Shaping a minibinder against inositol-phosphate phosphatase

The surface we are covering on this jawed-vertebrate inositol-phosphate phosphatase is a largely nonpolar stretch of helices, with two tryptophans and a rim of more polar loops. Every structure and outcome here is computed rather than measured.

Our target: MSIIGVKALEAWAMVHGGSNVSVRKSYNKKNPKVIISRSHTGTGKAFAQKVFGNDSDIIEAGGAGYKVLSLLDIPDDKQPDHADVYLHVTDIKKWDICAGNALLEALGGQITTLKGNTINYSNTELSEDGLLASIGMPHKELLDKLPDLKSMKTR

Our starting design, an 88-residue helical minibinder: GSKEAKKKLKEVLKEAEKIRKKAGMSKKKLKEIIKIRIKYLESGGGESLDKEISKIPKTLNPKQKEAFYKIFAYFFFFFFYLKLNSNN

Here is the predicted structure of the unmutated complex.
């Protein structure tokens, strides 16, 4: 577990006055609602459809933190639309993902690259090889469904 | 309200100072981090801002880089609190 993960729930509690964020009671493992980053190229949507089917339920949204919060239950009238899995297929800056990463890990979830590697916050600023975020679901089983990113980038 | 938001800000700043001290980070560097975090909130990001942000970790050792991301995360939670409690 990263050093950031231990402090995220404390930070959330300090700012939001306690345990007002939680893992949801159920997630749709077989037909997950997938939240992805907005992209005018459509690469993320195409990748998600290849993994989960052309009829899969896909939400496009901005903000990496917002997308992590969509995996969680926030008892507030401004709850983001619920999603089951957060997927991102391109490189991403670590300052965009660090808050969500910390929060999700503190609650027992995971953020990894699409290759299953954890994010290192002590070296370079760019996280390569995409992003997969999940909680309440077997993260390894999700990773096993993913095609090789190289096979998706026209050979 | 506004009084509650100011109290929460003081608490976030106090925790950021603890993180700064543990990592051996200067007070000047902490001010830079907070300033750029506010710009990030106001603009929503972008390539030009990413270039500004990237200058900060390049001056930091590995322990200080971890502190930078912790501070960035703390301010994300605070600004999300403000957004949820906005009367916009």
């Amino acid at each position: 577990m990263s050093i950031i993960g231990v402090k995220a729930l404390e930070a959330w509690a300090m700012v939001h006055g306690g345990s007002n964020v939680s893992v949801r009671k159920s997630y749709n493992k077989k037909n997950p609602k997938v939240i992805i980053s907005r992209s005018h190229t459509g690469t993320g949507k195409a990748f998600a459809q290849k993994v989960f089917g052309n009829d899969s339920d896909i939400i496009e949204a901005g903000g990496a933190g917002y997308k992590v919060l969509s995996l969680l239950d926030i008892p507030d009238d401004k709850q983001p639309d619920h999603a089951d899995v957060y997927l991102h297929v391109t490189d991403i800056k670590k300052w965009d993902i660090c808050a969500g990463n910390a929060l999700l890990e503190a609650l027992g979830g995971q953020i990894t690259t699409l290759k299953g590697n954890t994010i290192n916050y002590s070296n370079t600023e760019l996280s390569e090889d995409g992003l997969l975020a999940s909680i309440g679901m077997p993260h390894k089983e999700l990773l096993d469904k993913l095609p090789d990113l190289k096979s998706m980038k026209t050979r | 309200g506004s009084k509650e938001a100011k109290k929460k800000l003081k608490e976030v700043l106090k925790e950021a100072e603890k993180i700064r001290k543990k990592a051996g980070m200067s007070k000047k560097k902490l001010k830079e981090i907070i300033k750029i975090r506010i710009k990030y909130l106001e603009s929503g990001g972008g390539e030009s801002l990413d270039k500004e942000i990237s200058k900060i970790p390049k001056t930091l050792n590995p322990k200080q880089k971890e502190a930078f991301y912790k501070i960035f995360a703390y301010f994300f939670f605070f600004f999300f609190y403000l957004k949820l409690n906005s009367n916009n």

If we introduce F68A+F77L in binder helix 4, what we see is much looser predicted binding. Phe68 only grazes target Trp95, whereas Phe77 nestles among target Ala8, Ala11, Trp12, Ala99 and Leu103. Leucine may underfill that hollow, but the variant has no reliable pose, and we cannot separate the mutations.

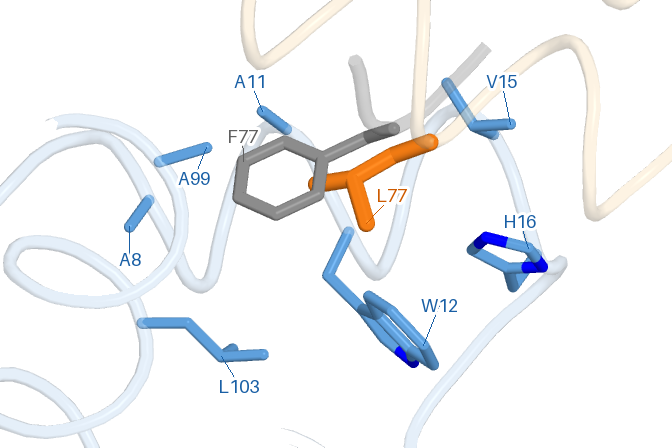
F77L laid onto the earlier pose, with the old side chain gray, the new orange, and target residues, including Trp12 and Leu103, blue. Each close-up shows one of several predicted models, with close polar atoms joined by dashes; the text goes by what most predictions agree on, which may be fewer bonds.

Summary for D50W+E66V+F76N: a large predicted setback. In helix 3, Asp50 gives up a salt bridge to target Lys93 and a hydrogen bond to target Trp95. In helix 4, Val66 adds contact with target Tyr121, while Asn76 trades packing on target Gly65 and Ala99 for a backbone hydrogen bond, perhaps a poor exchange on nonpolar ground.

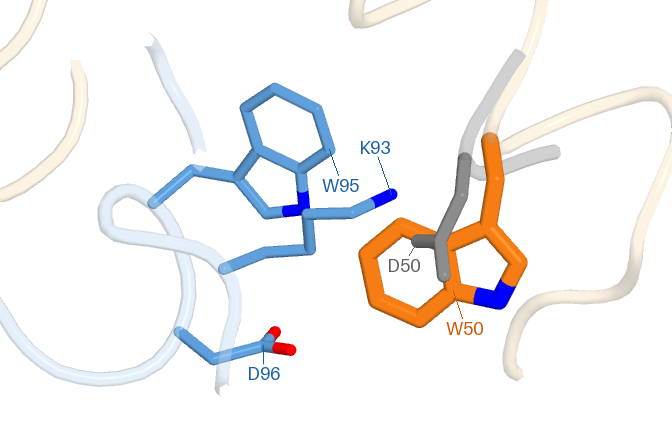
D50W beside target Lys93, Trp95 and Asp96.

Once Y69H+F78V is introduced in helix 4, the design becomes a far weaker predicted binder, with no dependable placement. Tyr69 lies against target Lys94, Trp95, Cys98 and Tyr121, while Phe78 merely brushes target Val15, so suspicion falls on losing the tyrosine.

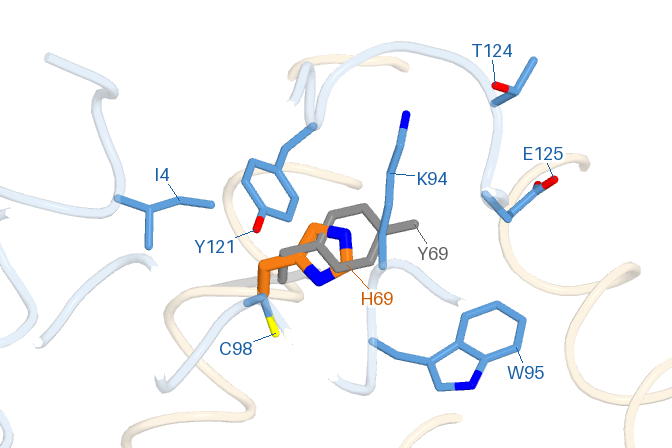
Y69H overlaid on the earlier pose, near target Lys94, Trp95 and Tyr121.

If we introduce Y69H alone, we see much looser predicted binding and again no trustworthy pose. This mutation therefore suffices, probably because histidine's smaller, more polar ring cannot reproduce tyrosine's packing. The starting design remains the running best.

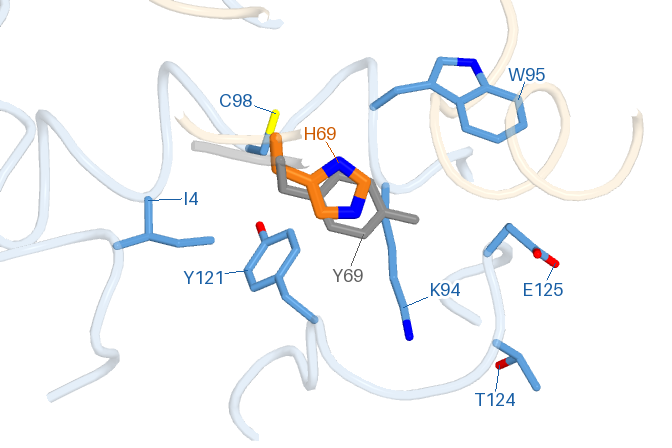
Y69H alone, overlaid on the earlier pose beside target Trp95, Cys98 and Tyr121.

Summary for E15A+F68M: a predicted improvement, and our new running best. Position 15, in helix 1, still only skims target Met14, and Met68 makes no lasting contact. Elsewhere, binder Arg37 and Tyr40 gain hydrogen bonds to target Trp95, and binder Phe80 reaches target His16. The mutated residues' own contacts do not explain the gain.

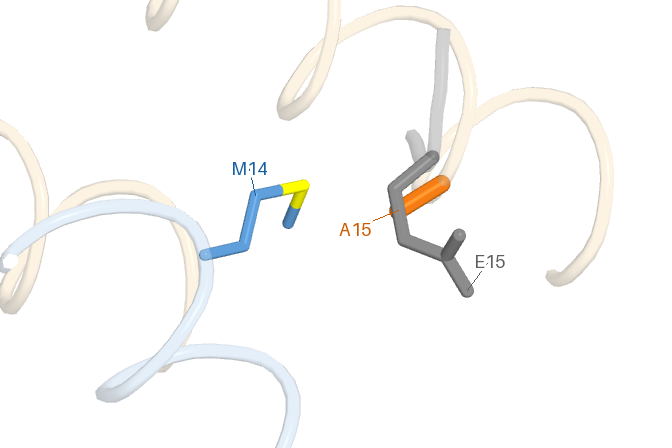
E15A next to target Met14.

Once K8F is introduced in helix 1, we have a tighter predicted binder, which we carry forward. Lysine hydrogen-bonds to the backbone of target Met14 and Val15; phenylalanine instead rests on target Trp12. Covering that aromatic surface plausibly outweighs the lost bonds and some lost contacts elsewhere.

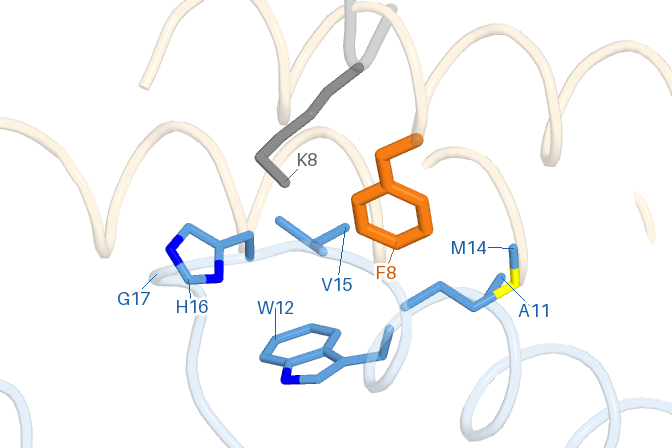
K8F beside target Trp12, Met14 and Val15.

If we introduce Y40R+L84Q, predicted binding loosens sharply. In helix 2, Arg40 turns a hydrogen bond with target Asp96 into a salt bridge, and in helix 4, Gln84 keeps leucine's contact with target Lys78. However, binder Asp50 loses its bonds to target Lys93 and Trp95, so the new charge may disturb the neighboring polar network.

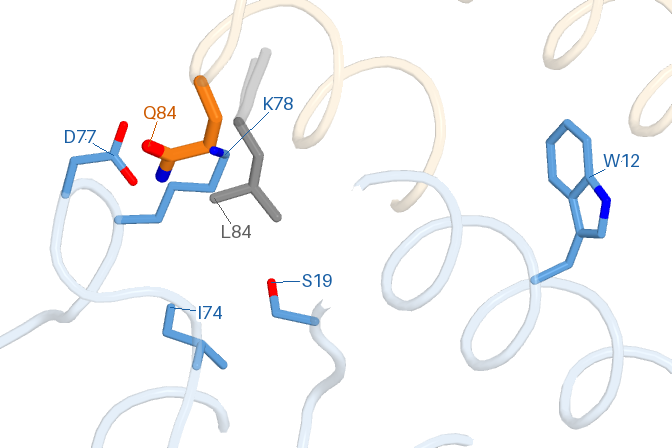
L84Q near target Trp12, Ile74 and Lys78.

Summary for P62F: a predicted setback. Both residues touch target Ser122, so the contacts offer no explanation. Proline may help set the shape at the beginning of helix 4.

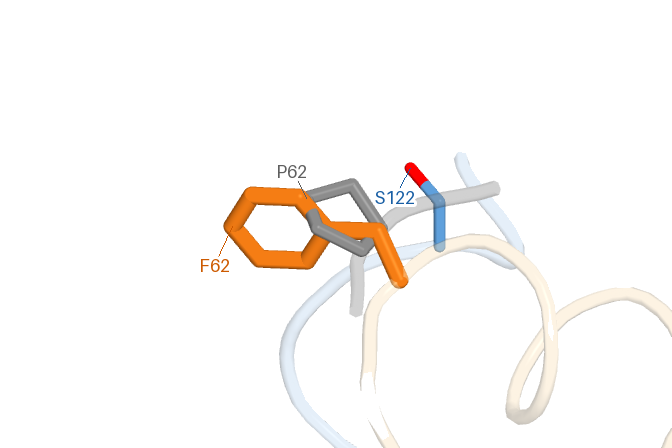
P62F against target Ser122.

Once I36V+Y40F+P57H is introduced, the design becomes a tighter predicted binder and the running best. Position 36, in helix 2, stays off the interface, while Phe40 keeps its packing on target Trp95 without the hydroxyl's bond to Asp96. In helix 3, where proline touches target Glu125, His57 also reaches target Thr124 and hydrogen-bonds to the backbone of target Asn123. That fuller grip on the loop may help, though no mutation is isolated.

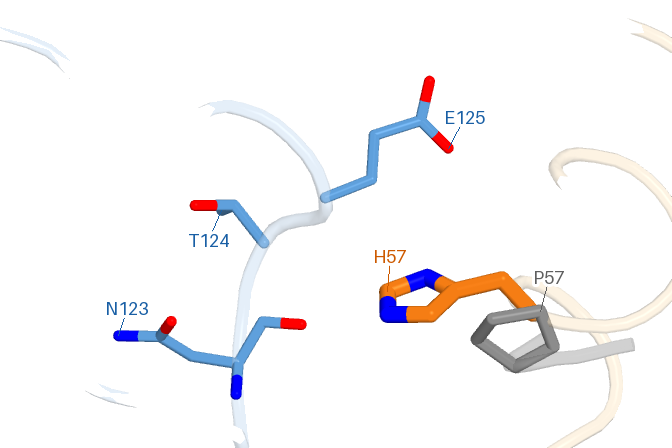
P57H along target Asn123, Thr124 and Glu125.

If we introduce I53F+Y69E+N85L, what we expect is looser binding. Position 53, in helix 3, still leans on target Trp95. Glu69 gains a bond to that tryptophan's backbone but loses target Cys98, and Leu85, in helix 4, drops a hydrogen bond to target His16. A carboxylate probably suits the tyrosine's niche poorly.

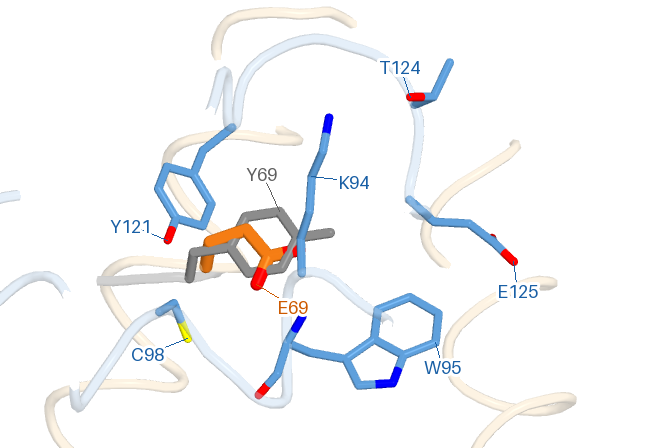
Y69E among target Lys94, Trp95, Cys98 and Tyr121.

Summary for F40Y+E66K: a neutral change in the prediction, so the running best stands. Tyr40 recovers its bond to target Asp96, with no evident benefit. Position 66 bonds to target Tyr121 backbone to backbone, which may be why reversing its charge appears tolerable.

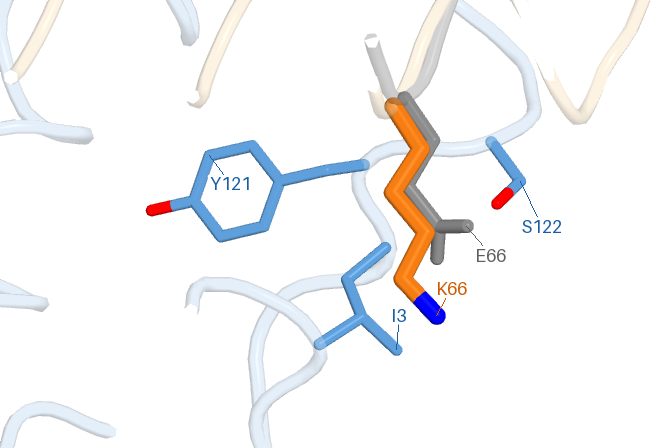
E66K near target Ile3, Tyr121 and Ser122.

Once H57K+A73G is introduced, the design becomes a much weaker predicted binder that cannot be placed with confidence. We remove both the histidine on the target's Asn123 loop and a helix 4 methyl group resting on target Ala99. Glycine also tends to destabilize helices, so either mutation could be responsible.

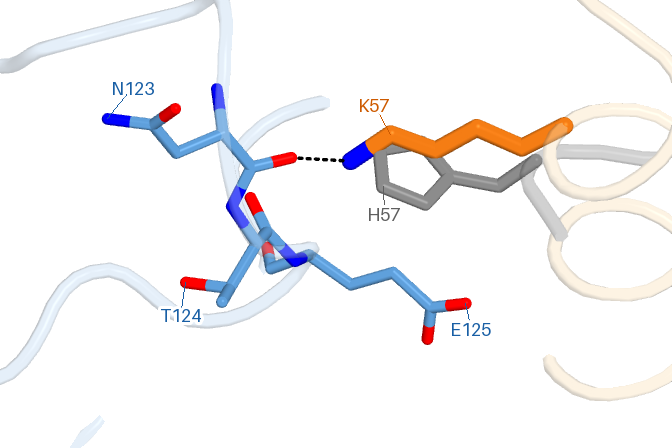
H57K superimposed on the earlier pose, beside target Asn123, Thr124 and Glu125.

If we introduce R37W+S54R+F80R, we see looser modelled binding. In helix 2, Trp37 loses arginine's bond to the backbone of target Trp95. In helix 3, Arg54 swaps a hydrogen bond for a salt bridge with target Glu125. In helix 4, Arg80 largely abandons the patch of target Trp12, Val21, Leu69 and Ile74 that phenylalanine covers. The salt bridge apparently cannot repay these losses.

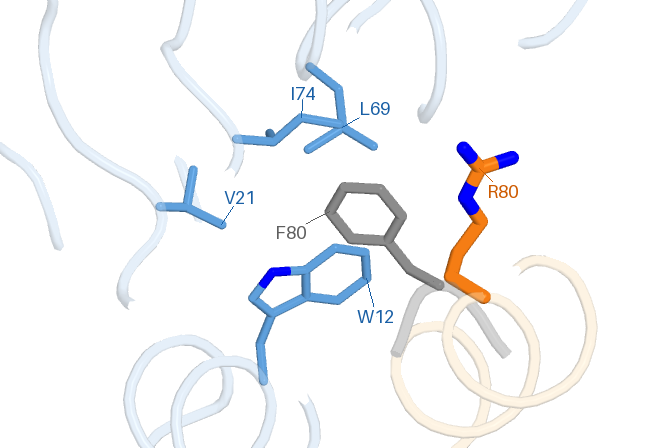
F80R facing target Trp12, Val21, Leu69 and Ile74.

Summary for F8M+I53K+P62R: little predicted change, and we keep the running best. Met8 retains target Val15 but releases Ala11 and Trp12. Lys53 still lies on target Trp95, presumably through its hydrocarbon stem, and Arg62 adds a hydrogen bond to target Ser122. Gains and losses may cancel.

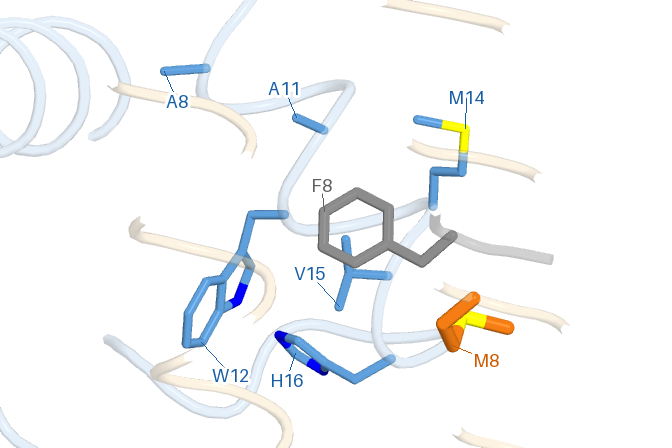
F8M near target Ala11, Trp12 and Val15.

Once K65Q+Y74T+L84K is introduced in helix 4, we have a weaker predicted binder. Gln65 keeps the bond to target Asn123 but sheds lysine's packing, and Thr74 holds target Ala8 but loses Ile4. Lys84 gives up leucine's contacts with target Trp12, Ile74, Pro75 and Lys78. Thinner packing is the likely common thread.

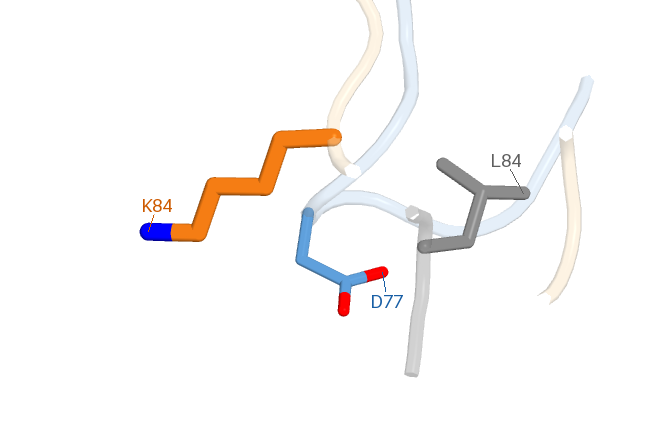
L84K near target Asp77, with the old binder laid onto the new pose.

If we introduce K65E+F76L+F80L, also in helix 4, what we see is far looser predicted binding. Glu65 keeps only the bond to target Asn123. Leu76 holds target Ala99 but loses Gly65, and Leu80 retains just target Leu69. Leucine is hydrophobic, but seemingly lacks the reach of these rings; the charge reversal may also contribute.

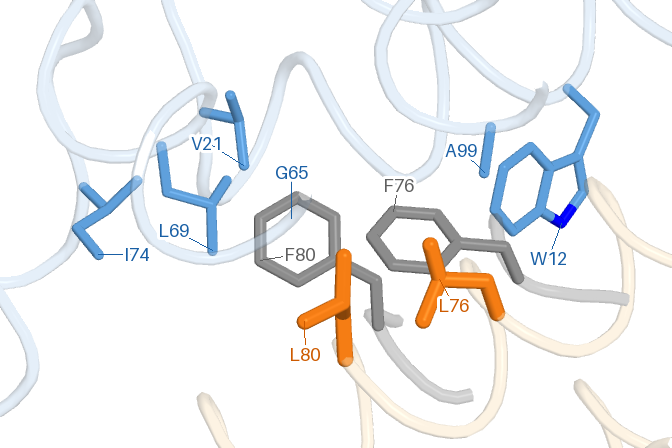
F76L and F80L beside target Trp12, Gly65, Leu69 and Ala99.

Our best design overall carries K8F+E15A+I36V+Y40F+P57H+F68M and is predicted to bind far better than the start: GSKEAKKFLKEVLKAAEKIRKKAGMSKKKLKEIIKVRIKFLESGGGESLDKEISKIHKTLNPKQKEAMYKIFAYFFFFFFYLKLNSNN

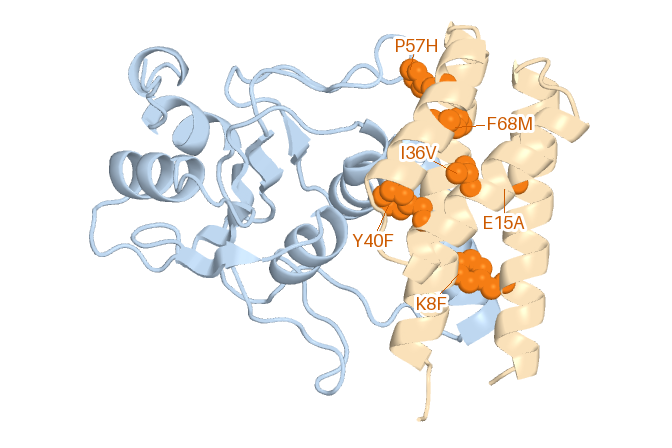
The final complex, target pale blue and binder pale orange, with side chains that differ from the start as orange spheres.

So what does this target want? The predictions favor an aromatic face on binder helix 4: Tyr69 against target Trp95 and Tyr121, Phe76 over target Gly65 and Ala99, Phe77 by target Ala8 and Leu103, and Phe80 on the target's Trp12 patch, supported by binder Ala73, Tyr74 and Leu84. Among these, only Tyr69 is tested alone.

Around that core, they favor binder Phe8 on target Trp12, either phenylalanine or tyrosine at binder position 40 beside target Trp95, and hydrogen bonding from binder Arg37, Asp50 and His57. They disfavor shrinking the core rings, placing charges on nonpolar patches, and phenylalanine at binder position 62. An added salt bridge is no guarantee of tighter predicted binding.